Designing a nanobody against a MoaD/ThiS family protein

A methionine on a surface strand lies at the heart of this binding site, with a tyrosine, leucines and prolines around it and charged residues at the rim. The target is a MoaD/ThiS family protein from Thermoprotei, and the binder is a nanobody. All structures and effects on binding described here are computed by a prediction model, not measured in a laboratory.

Target sequence: MTLIKFYGYYREKIGENSIEVRGAYTLQELLEKLKEELKEKKEILFEDGKLKRNILLAVNDDLVSLDNIAEVYISDKDTVSIMPLPSGG

Starting nanobody: QVQLQESGGGLVQAGGSLRLSCTVSGRTSGVLTMGWFRQAAGKGREFVAAMFLPLGTTYHTDSVKGRFTISKDSAKNTMYLQMNSLKPEDTAVYYCAHVDDVYTEIRPSEVDNWGQGTQVTVSS

Modelled complex:
């Protein structure tokens, strides 16, 4: 299972520190499954079916462009981080 | 468990420079914000500087702005505090700090892991 961790605003609004997701091989597949897991809470992260543009997305410690998610492969040992931009930065 | 080890402290004359290092080991996922605090004798821990690691964005407290610079070497899992134009009031034990969340300025109560501290003494 791939671990998805939430931080800052997203952690607060979702009400969970993390969610585990199964059966995804790309980051795009993972995010589609996350959308299903979140149910009515999906609007916290998604707009018009796509991840909101102001989200910082990382696989382990490496930031990933939202334009490349179909090309990013993930494994059961990876952690995907969903973060807001730091305020005041 | 994240483990933090500071080094580079010592005795230096006013106007001098030191570079502190903080090496990170035992890392788990979610190390997002790291920083430096200092504690002068008889006082509480005071925020000095922080970095949000994913972007390299930094924040420095006003009293050190322009004199101190936080930086990192990702290849060595090491964070630095370059301290220039040191003053006697900079004398303190300096602590490396880790927070598993997104911050700019960090309060001591928000820190998840502390280093052991390294003494910096600035003589006049």

Numbering runs sequentially along each chain, without an antibody scheme, and substitutions are always in the binder. At the start, the binder's Leu32 in CDR1, Phe52 in CDR2 and Val102 in CDR3 all meet the target's Met83.

The first candidate has leucine in place of Val102, which rests against the target's Met83, Pro84 and Pro86. It underperforms the starting design in silico and is dropped. No reliable pose emerges, but the longer side chain may fit this spot poorly.

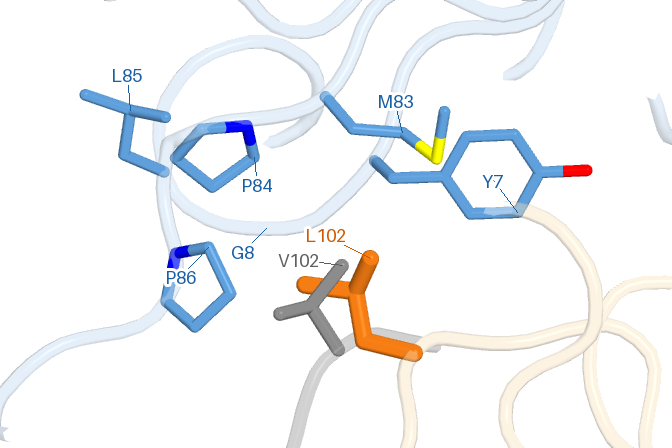
Leucine (orange) in place of Val102 (gray), with target residues in blue, including Met83, Pro84 and Pro86. Only one of the repeated predictions is pictured each time, with dashes for its possible hydrogen bonds; some don't hold up in repeat predictions, and the text doesn't count them.

Next comes lysine in place of Tyr103, a CDR3 residue with no lasting target contact. This candidate is a better predicted binder and becomes the best design so far. The lysine finds no partner either, although the binder's Leu55 now reaches the target's Pro86. Any benefit seems indirect.

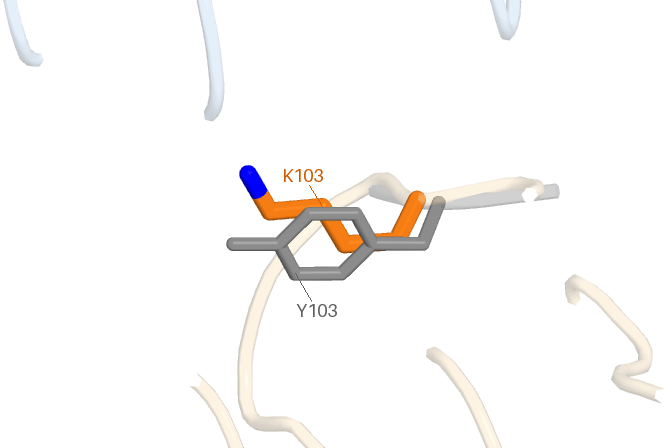
Lysine in place of Tyr103, with no target residue near enough to show.

With Lys103 carried forward, a candidate puts alanine in place of Gly30, threonine in place of Leu32 and asparagine in place of Asp100. In CDR1, Gly30 grazes the target's Lys5, Tyr7 and Asp61, and Leu32 lies on its Tyr7 and Met83. In CDR3, Asp100 forms a salt bridge with the target's Lys5 and a backbone hydrogen bond to its Arg11. The combination is predicted to weaken binding. Ala30 meets the target's Asp61, but Thr32 loses its hold and Asn100 only brushes the target's Tyr7. Lost packing or lost charge pairing could be responsible.

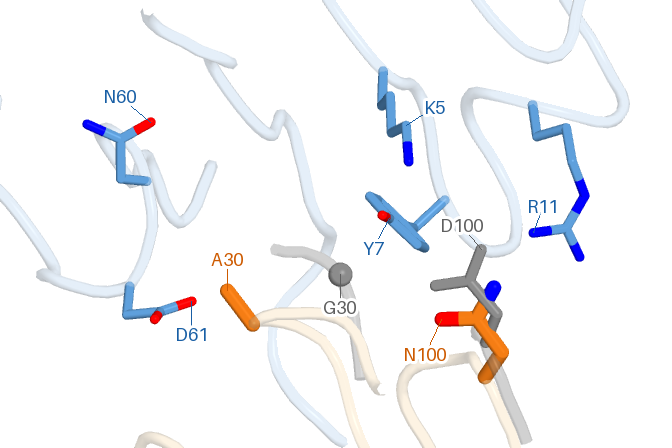
Alanine in place of Gly30 and asparagine in place of Asp100, near the target's Lys5, Tyr7, Arg11 and Asp61.

Three CDR1 substitutions follow: glutamine in place of Arg27, proline in place of Ser29 and phenylalanine in place of Leu32. Arg27 currently has no stable partner, Ser29 skims the target's Asp61, and Leu32 covers its Tyr7 and Met83. The result is a much poorer predicted binder. The nanobody shifts, Phe32 makes no sustained contact, and CDR2 comes off the target's Leu56. A bulky ring or a rigid proline may distort the loop.

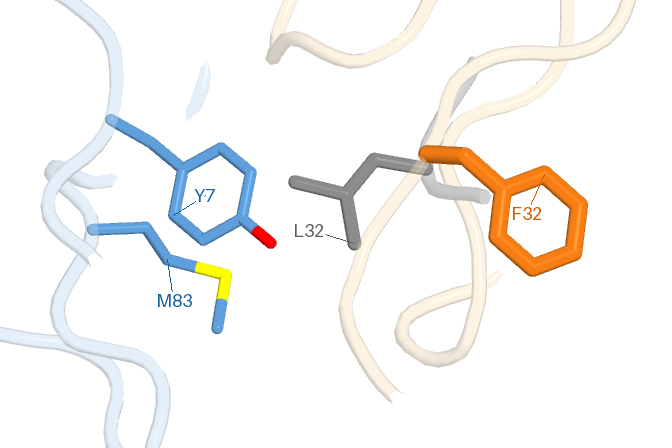
Phenylalanine in place of Leu32, beside the target's Tyr7 and Met83.

In CDR2, leucine goes in place of Pro54, which touches the target's Leu63. Predicted binding is about the same, so proline stays. The leucine lies against the target's Asp61 and Met83 instead, apparently trading one patch for another of similar worth.

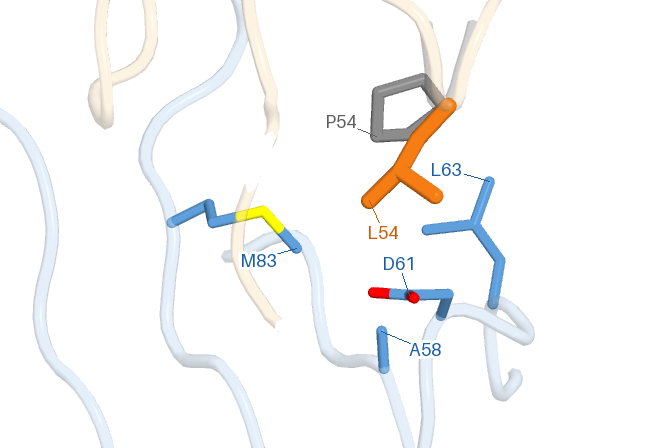
Leucine in place of Pro54, among the target's Ala58, Asp61, Leu63 and Met83.

Asparagine in place of Gly56 alters a CDR2 position with no regular target contact. The candidate performs about equally in silico and is not kept. Asn56 also stays clear of the target, which may be why it is tolerated.

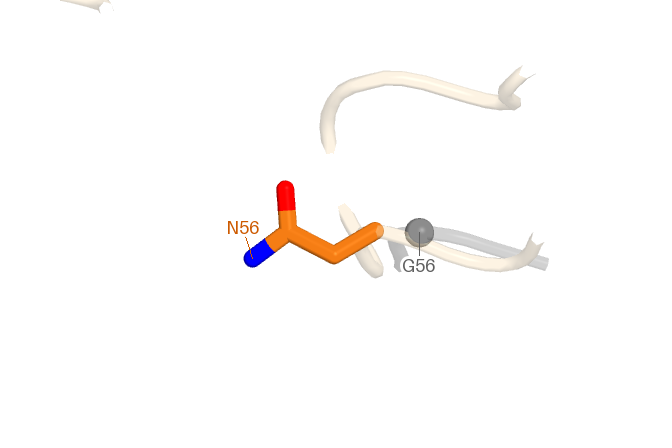
Asparagine in place of the binder's Gly56, with no target residue within drawing range.

Another candidate has tyrosine in place of Arg27, phenylalanine in place of Tyr59 and leucine in place of Asp101. Only Asp101, in CDR3, holds the target, through a salt bridge to its Arg11 and a hydrogen bond to its Gly8 backbone. This design underperforms badly in silico and has no dependable pose. Leucine can make neither polar bond, a plausible cause, though the other substitutions may contribute.

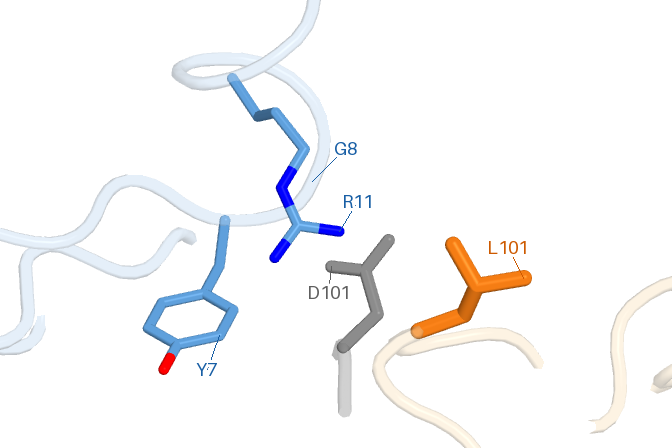
Leucine in place of Asp101, overlaid on the earlier design's pose near the target's Tyr7, Gly8 and Arg11.

Methionine in place of Leu32, methionine in place of Asp100 and alanine in place of Val102 arrive together. Leu32 and Val102 share the target's Met83, while Asp100 pairs with its Lys5. The set is predicted to weaken binding greatly, and the nanobody cannot be placed with confidence. Alanine offers less nonpolar surface than valine, and methionine lacks aspartate's charge, so several anchors may fail at once.

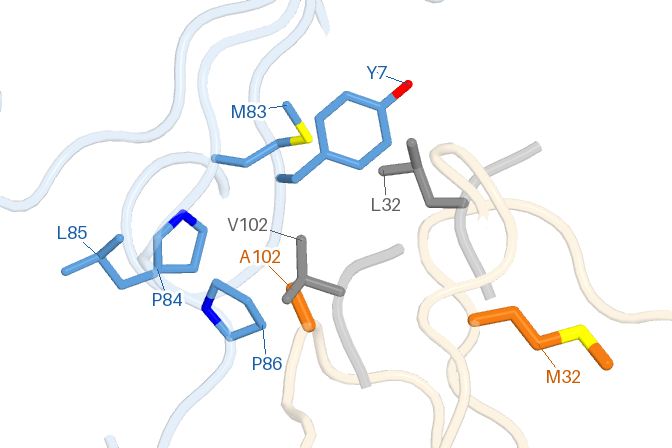
Alanine in place of Val102 and methionine in place of Leu32, with the target's Tyr7, Met83, Pro84 and Pro86.

Glycine in place of Pro54 removes the ring that leans on the target's Leu63. It gives a poorer predicted binder. Gly54 hardly reaches that leucine, and the binder's Leu32 leaves the target's Tyr7 and Met83. Since leucine is tolerated at position 54, some nonpolar bulk probably matters more there than proline's rigidity.

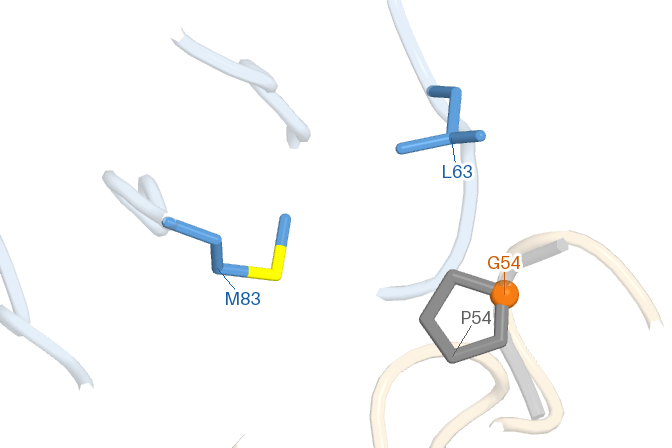
Glycine in place of Pro54, near the target's Leu63 and Met83.

The next candidate carries leucine in place of Phe52, threonine in place of Leu55 and glutamate in place of Thr104. All three original residues touch the target's Pro86; Phe52 and Leu55 also meet its Leu56, and Phe52 its Met83. In silico it underperforms by a wide margin, with no trustworthy pose. Smaller or more polar side chains likely suit this nonpolar patch poorly, though their effects cannot be separated.

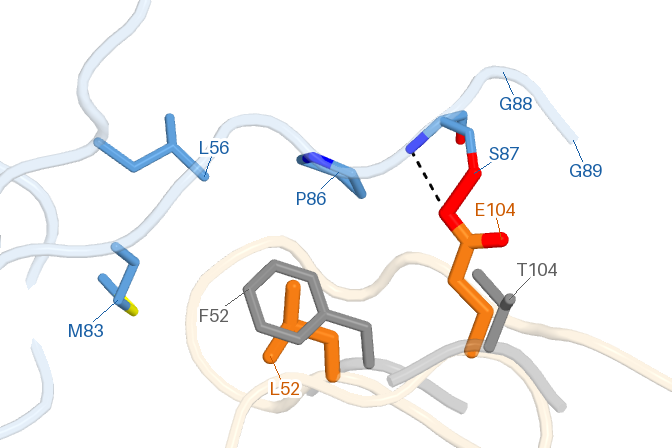
Glutamate in place of Thr104 and leucine in place of Phe52, with the target's Leu56, Met83, Pro86 and Ser87.

Tryptophan in place of Phe52, on its own, enlarges the ring lying on the target's Leu56, Met83 and Pro86. This is a far poorer predicted binder. Tryptophan keeps those partners, while the binder's Val102 loses the target's Pro84 and gains its Tyr7. The contacts do not explain so large a drop; perhaps the ring sits awkwardly among its present neighbours.

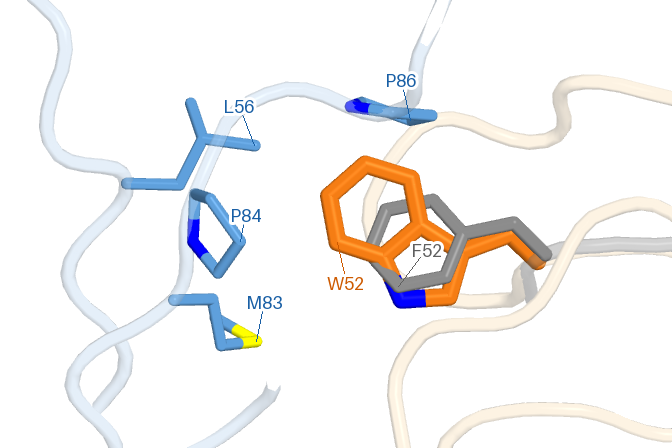
Tryptophan in place of Phe52, against the target's Leu56, Met83, Pro84 and Pro86.

Methionine in place of Val102 revisits the contact with the target's Met83, Pro84 and Pro86. It is predicted to weaken binding sharply. Methionine reaches the same residues, but the nanobody moves: its Phe52 leaves the target's Leu56 and Pro86, and its Asp101 loses the bond to the target's Gly8. Together with the leucine result, this suggests little room for a longer side chain.

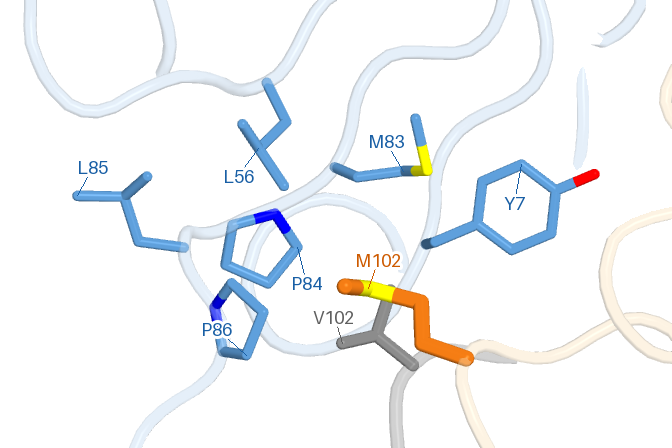
Methionine in place of Val102, near the target's Tyr7, Met83, Pro84 and Pro86.

Serine in place of Gly30 is then combined with arginine in place of Pro54 and proline in place of Leu55. Gly30 skims the rim, Pro54 meets the target's Leu63, and Leu55 its Leu56 and Pro86. The candidate underperforms heavily in silico and yields no convincing pose. A charge beside nonpolar residues and a new backbone constraint could each disrupt CDR2.

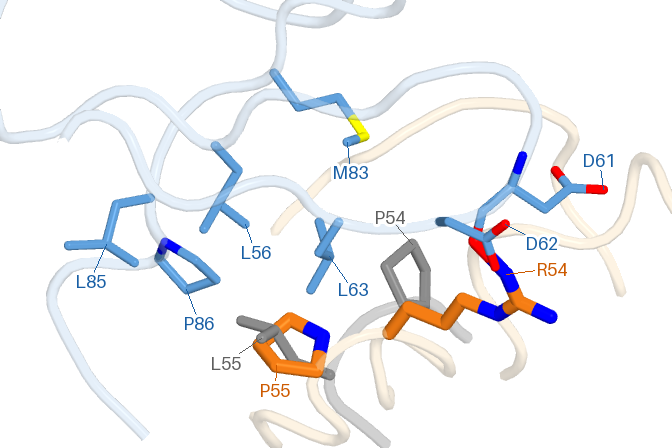
Proline in place of Leu55 and arginine in place of Pro54, with the target's Leu56, Asp61, Leu63 and Pro86.

A further candidate has threonine in place of Gly30, tryptophan in place of Phe52 and valine in place of Leu55. The glycine touches the target only lightly, while the other two share its Leu56 and Pro86. The outcome is a much poorer predicted binder. Thr30 bonds to the target's Asn60 backbone and Trp52 adds its Leu85, but Val55 scarcely reaches its Leu56 and Leu63. Shortening residue 55 may hurt, although tryptophan alone already gives a large drop.

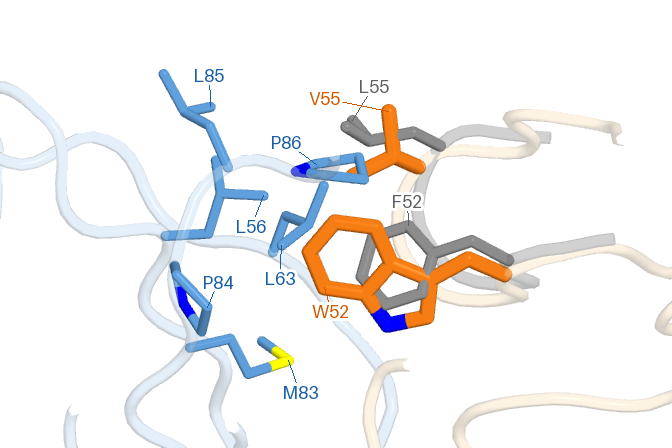
Tryptophan in place of Phe52 and valine in place of Leu55, near the target's Leu56, Leu63, Met83 and Pro86.

Lysine in place of Tyr59 changes a CDR2 residue without a consistent target partner. The substitution is predicted to weaken binding severely. Lys59 makes no lasting contact, yet the binder's Asp100 and Asp101 both release the target's Arg11, and Asp101 also loses the target's Gly8. The tyrosine may help support the binding loops from within the nanobody.

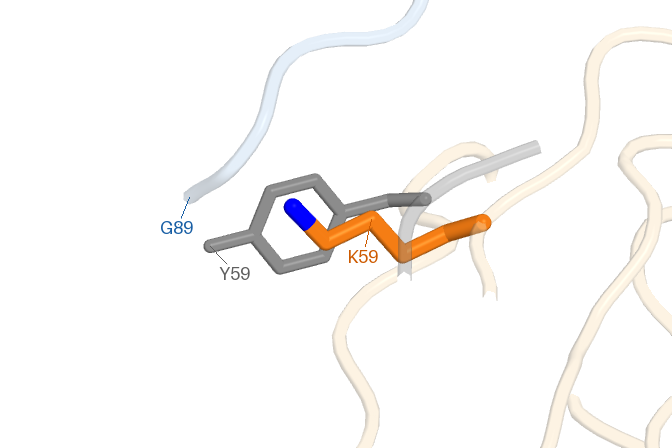
Lysine in place of Tyr59, with the target's Gly89.

Leucine in place of Pro54 returns, with serine in place of Thr104 and aspartate in place of Glu110 in CDR3. Pro54 touches the target's Leu63 and Thr104 its Pro86, while Glu110 has no steady partner. This candidate greatly underperforms in silico. Leu54 meets the target's Leu63 and Met83, and Ser104 swaps its packing for a hydrogen bond to the target's Ser87. As Leu54 alone is neutral, suspicion falls on the CDR3 substitutions or on the combination.

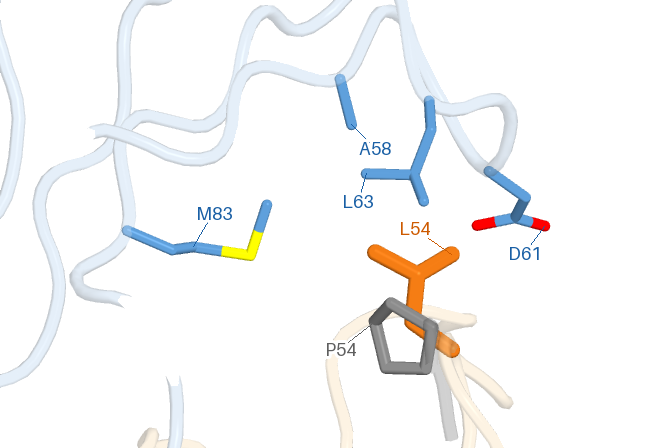
Leucine in place of Pro54, beside the target's Ala58, Asp61, Leu63 and Met83.

Three adjacent CDR2 residues change next: tryptophan in place of Phe52, valine in place of Leu53 and leucine in place of Pro54. Phe52 lies on the target's Leu56, Met83 and Pro86, Leu53 has no firm contact, and Pro54 meets the target's Leu63. The candidate outperforms the best design so far in silico and replaces it. Trp52 keeps the same partners, and Leu54 spans the target's Asp61, Leu63 and Met83. The binder's Val31 takes over from Leu32 on the target's Tyr7 and Met83. Neither Trp52 nor Leu54 helps alone, so the altered neighbours may let the loop accommodate the larger ring. Valine's own contribution is unknown.

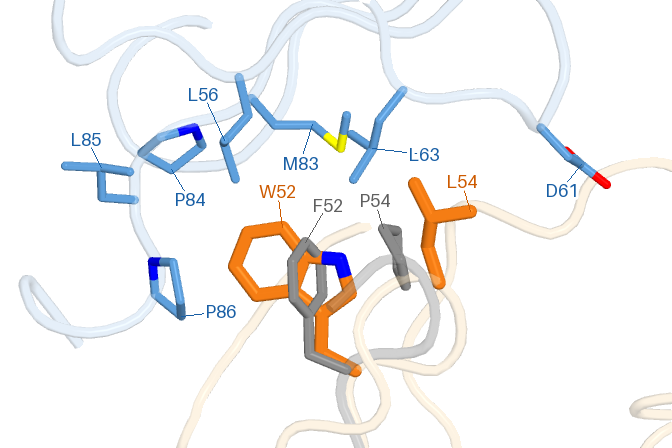
Tryptophan in place of Phe52 and leucine in place of Pro54, with the target's Leu56, Asp61, Leu63, Met83 and Pro86.

On that design come tyrosine in place of Gly30, tyrosine in place of Thr57 and glycine in place of Arg107. Gly30 bonds through its backbone to the target's Asp61, Thr57 in CDR2 grazes the target's Pro86, and Arg107 in CDR3 has no settled contact. The set is predicted to strengthen binding and is kept. Tyr30 retains the backbone bond and also rests on that aspartate, while Tyr57 lies against the target's Pro86. Trp52, however, leaves the target's Leu56 and Met83. Aromatic rings often pack well on proline, which may help, but no single substitution can be credited.

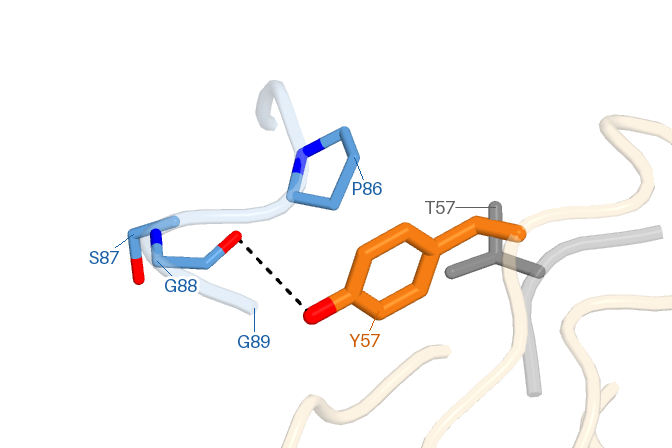
Tyrosine in place of Thr57, alongside the target's Pro86, Ser87, Gly88 and Gly89.

This candidate is the best overall and a far better predicted binder than the start. It carries the new residues Tyr30, Trp52, Val53, Leu54, Tyr57, Lys103 and Gly107.

Final nanobody: QVQLQESGGGLVQAGGSLRLSCTVSGRTSYVLTMGWFRQAAGKGREFVAAMWVLLGYTYHTDSVKGRFTISKDSAKNTMYLQMNSLKPEDTAVYYCAHVDDVKTEIGPSEVDNWGQGTQVTVSS

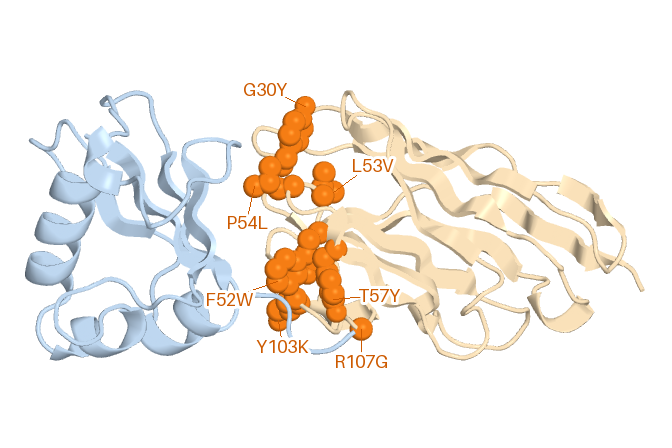
The whole final complex, with the target pale blue, the binder pale orange and side chains that differ from the start as orange spheres.

The predictions favor a binder that covers the target's nonpolar patch with well-fitted side chains. Valines at binder positions 31 and 102 cover the target's Tyr7 and Met83, and leucines at 54 and 55 together cover its Leu56 and Leu63. The binder's Trp52, Tyr57 and Thr104 gather around the target's Pro86, though tryptophan is favored only alongside Val53 and Leu54. At the rim, the predictions favor aspartate at binder position 101 for the target's Arg11 and Gly8 backbone, and hydrogen bonds from the binder's Ser29 and Tyr30 backbone to the target's Asp61.

They disfavor longer side chains at binder position 102, glycine at 54, lysine at 59, and combinations that remove Asp101 or shrink Leu55. An added contact does not ensure better predicted binding, and neighbouring loop residues are best judged together.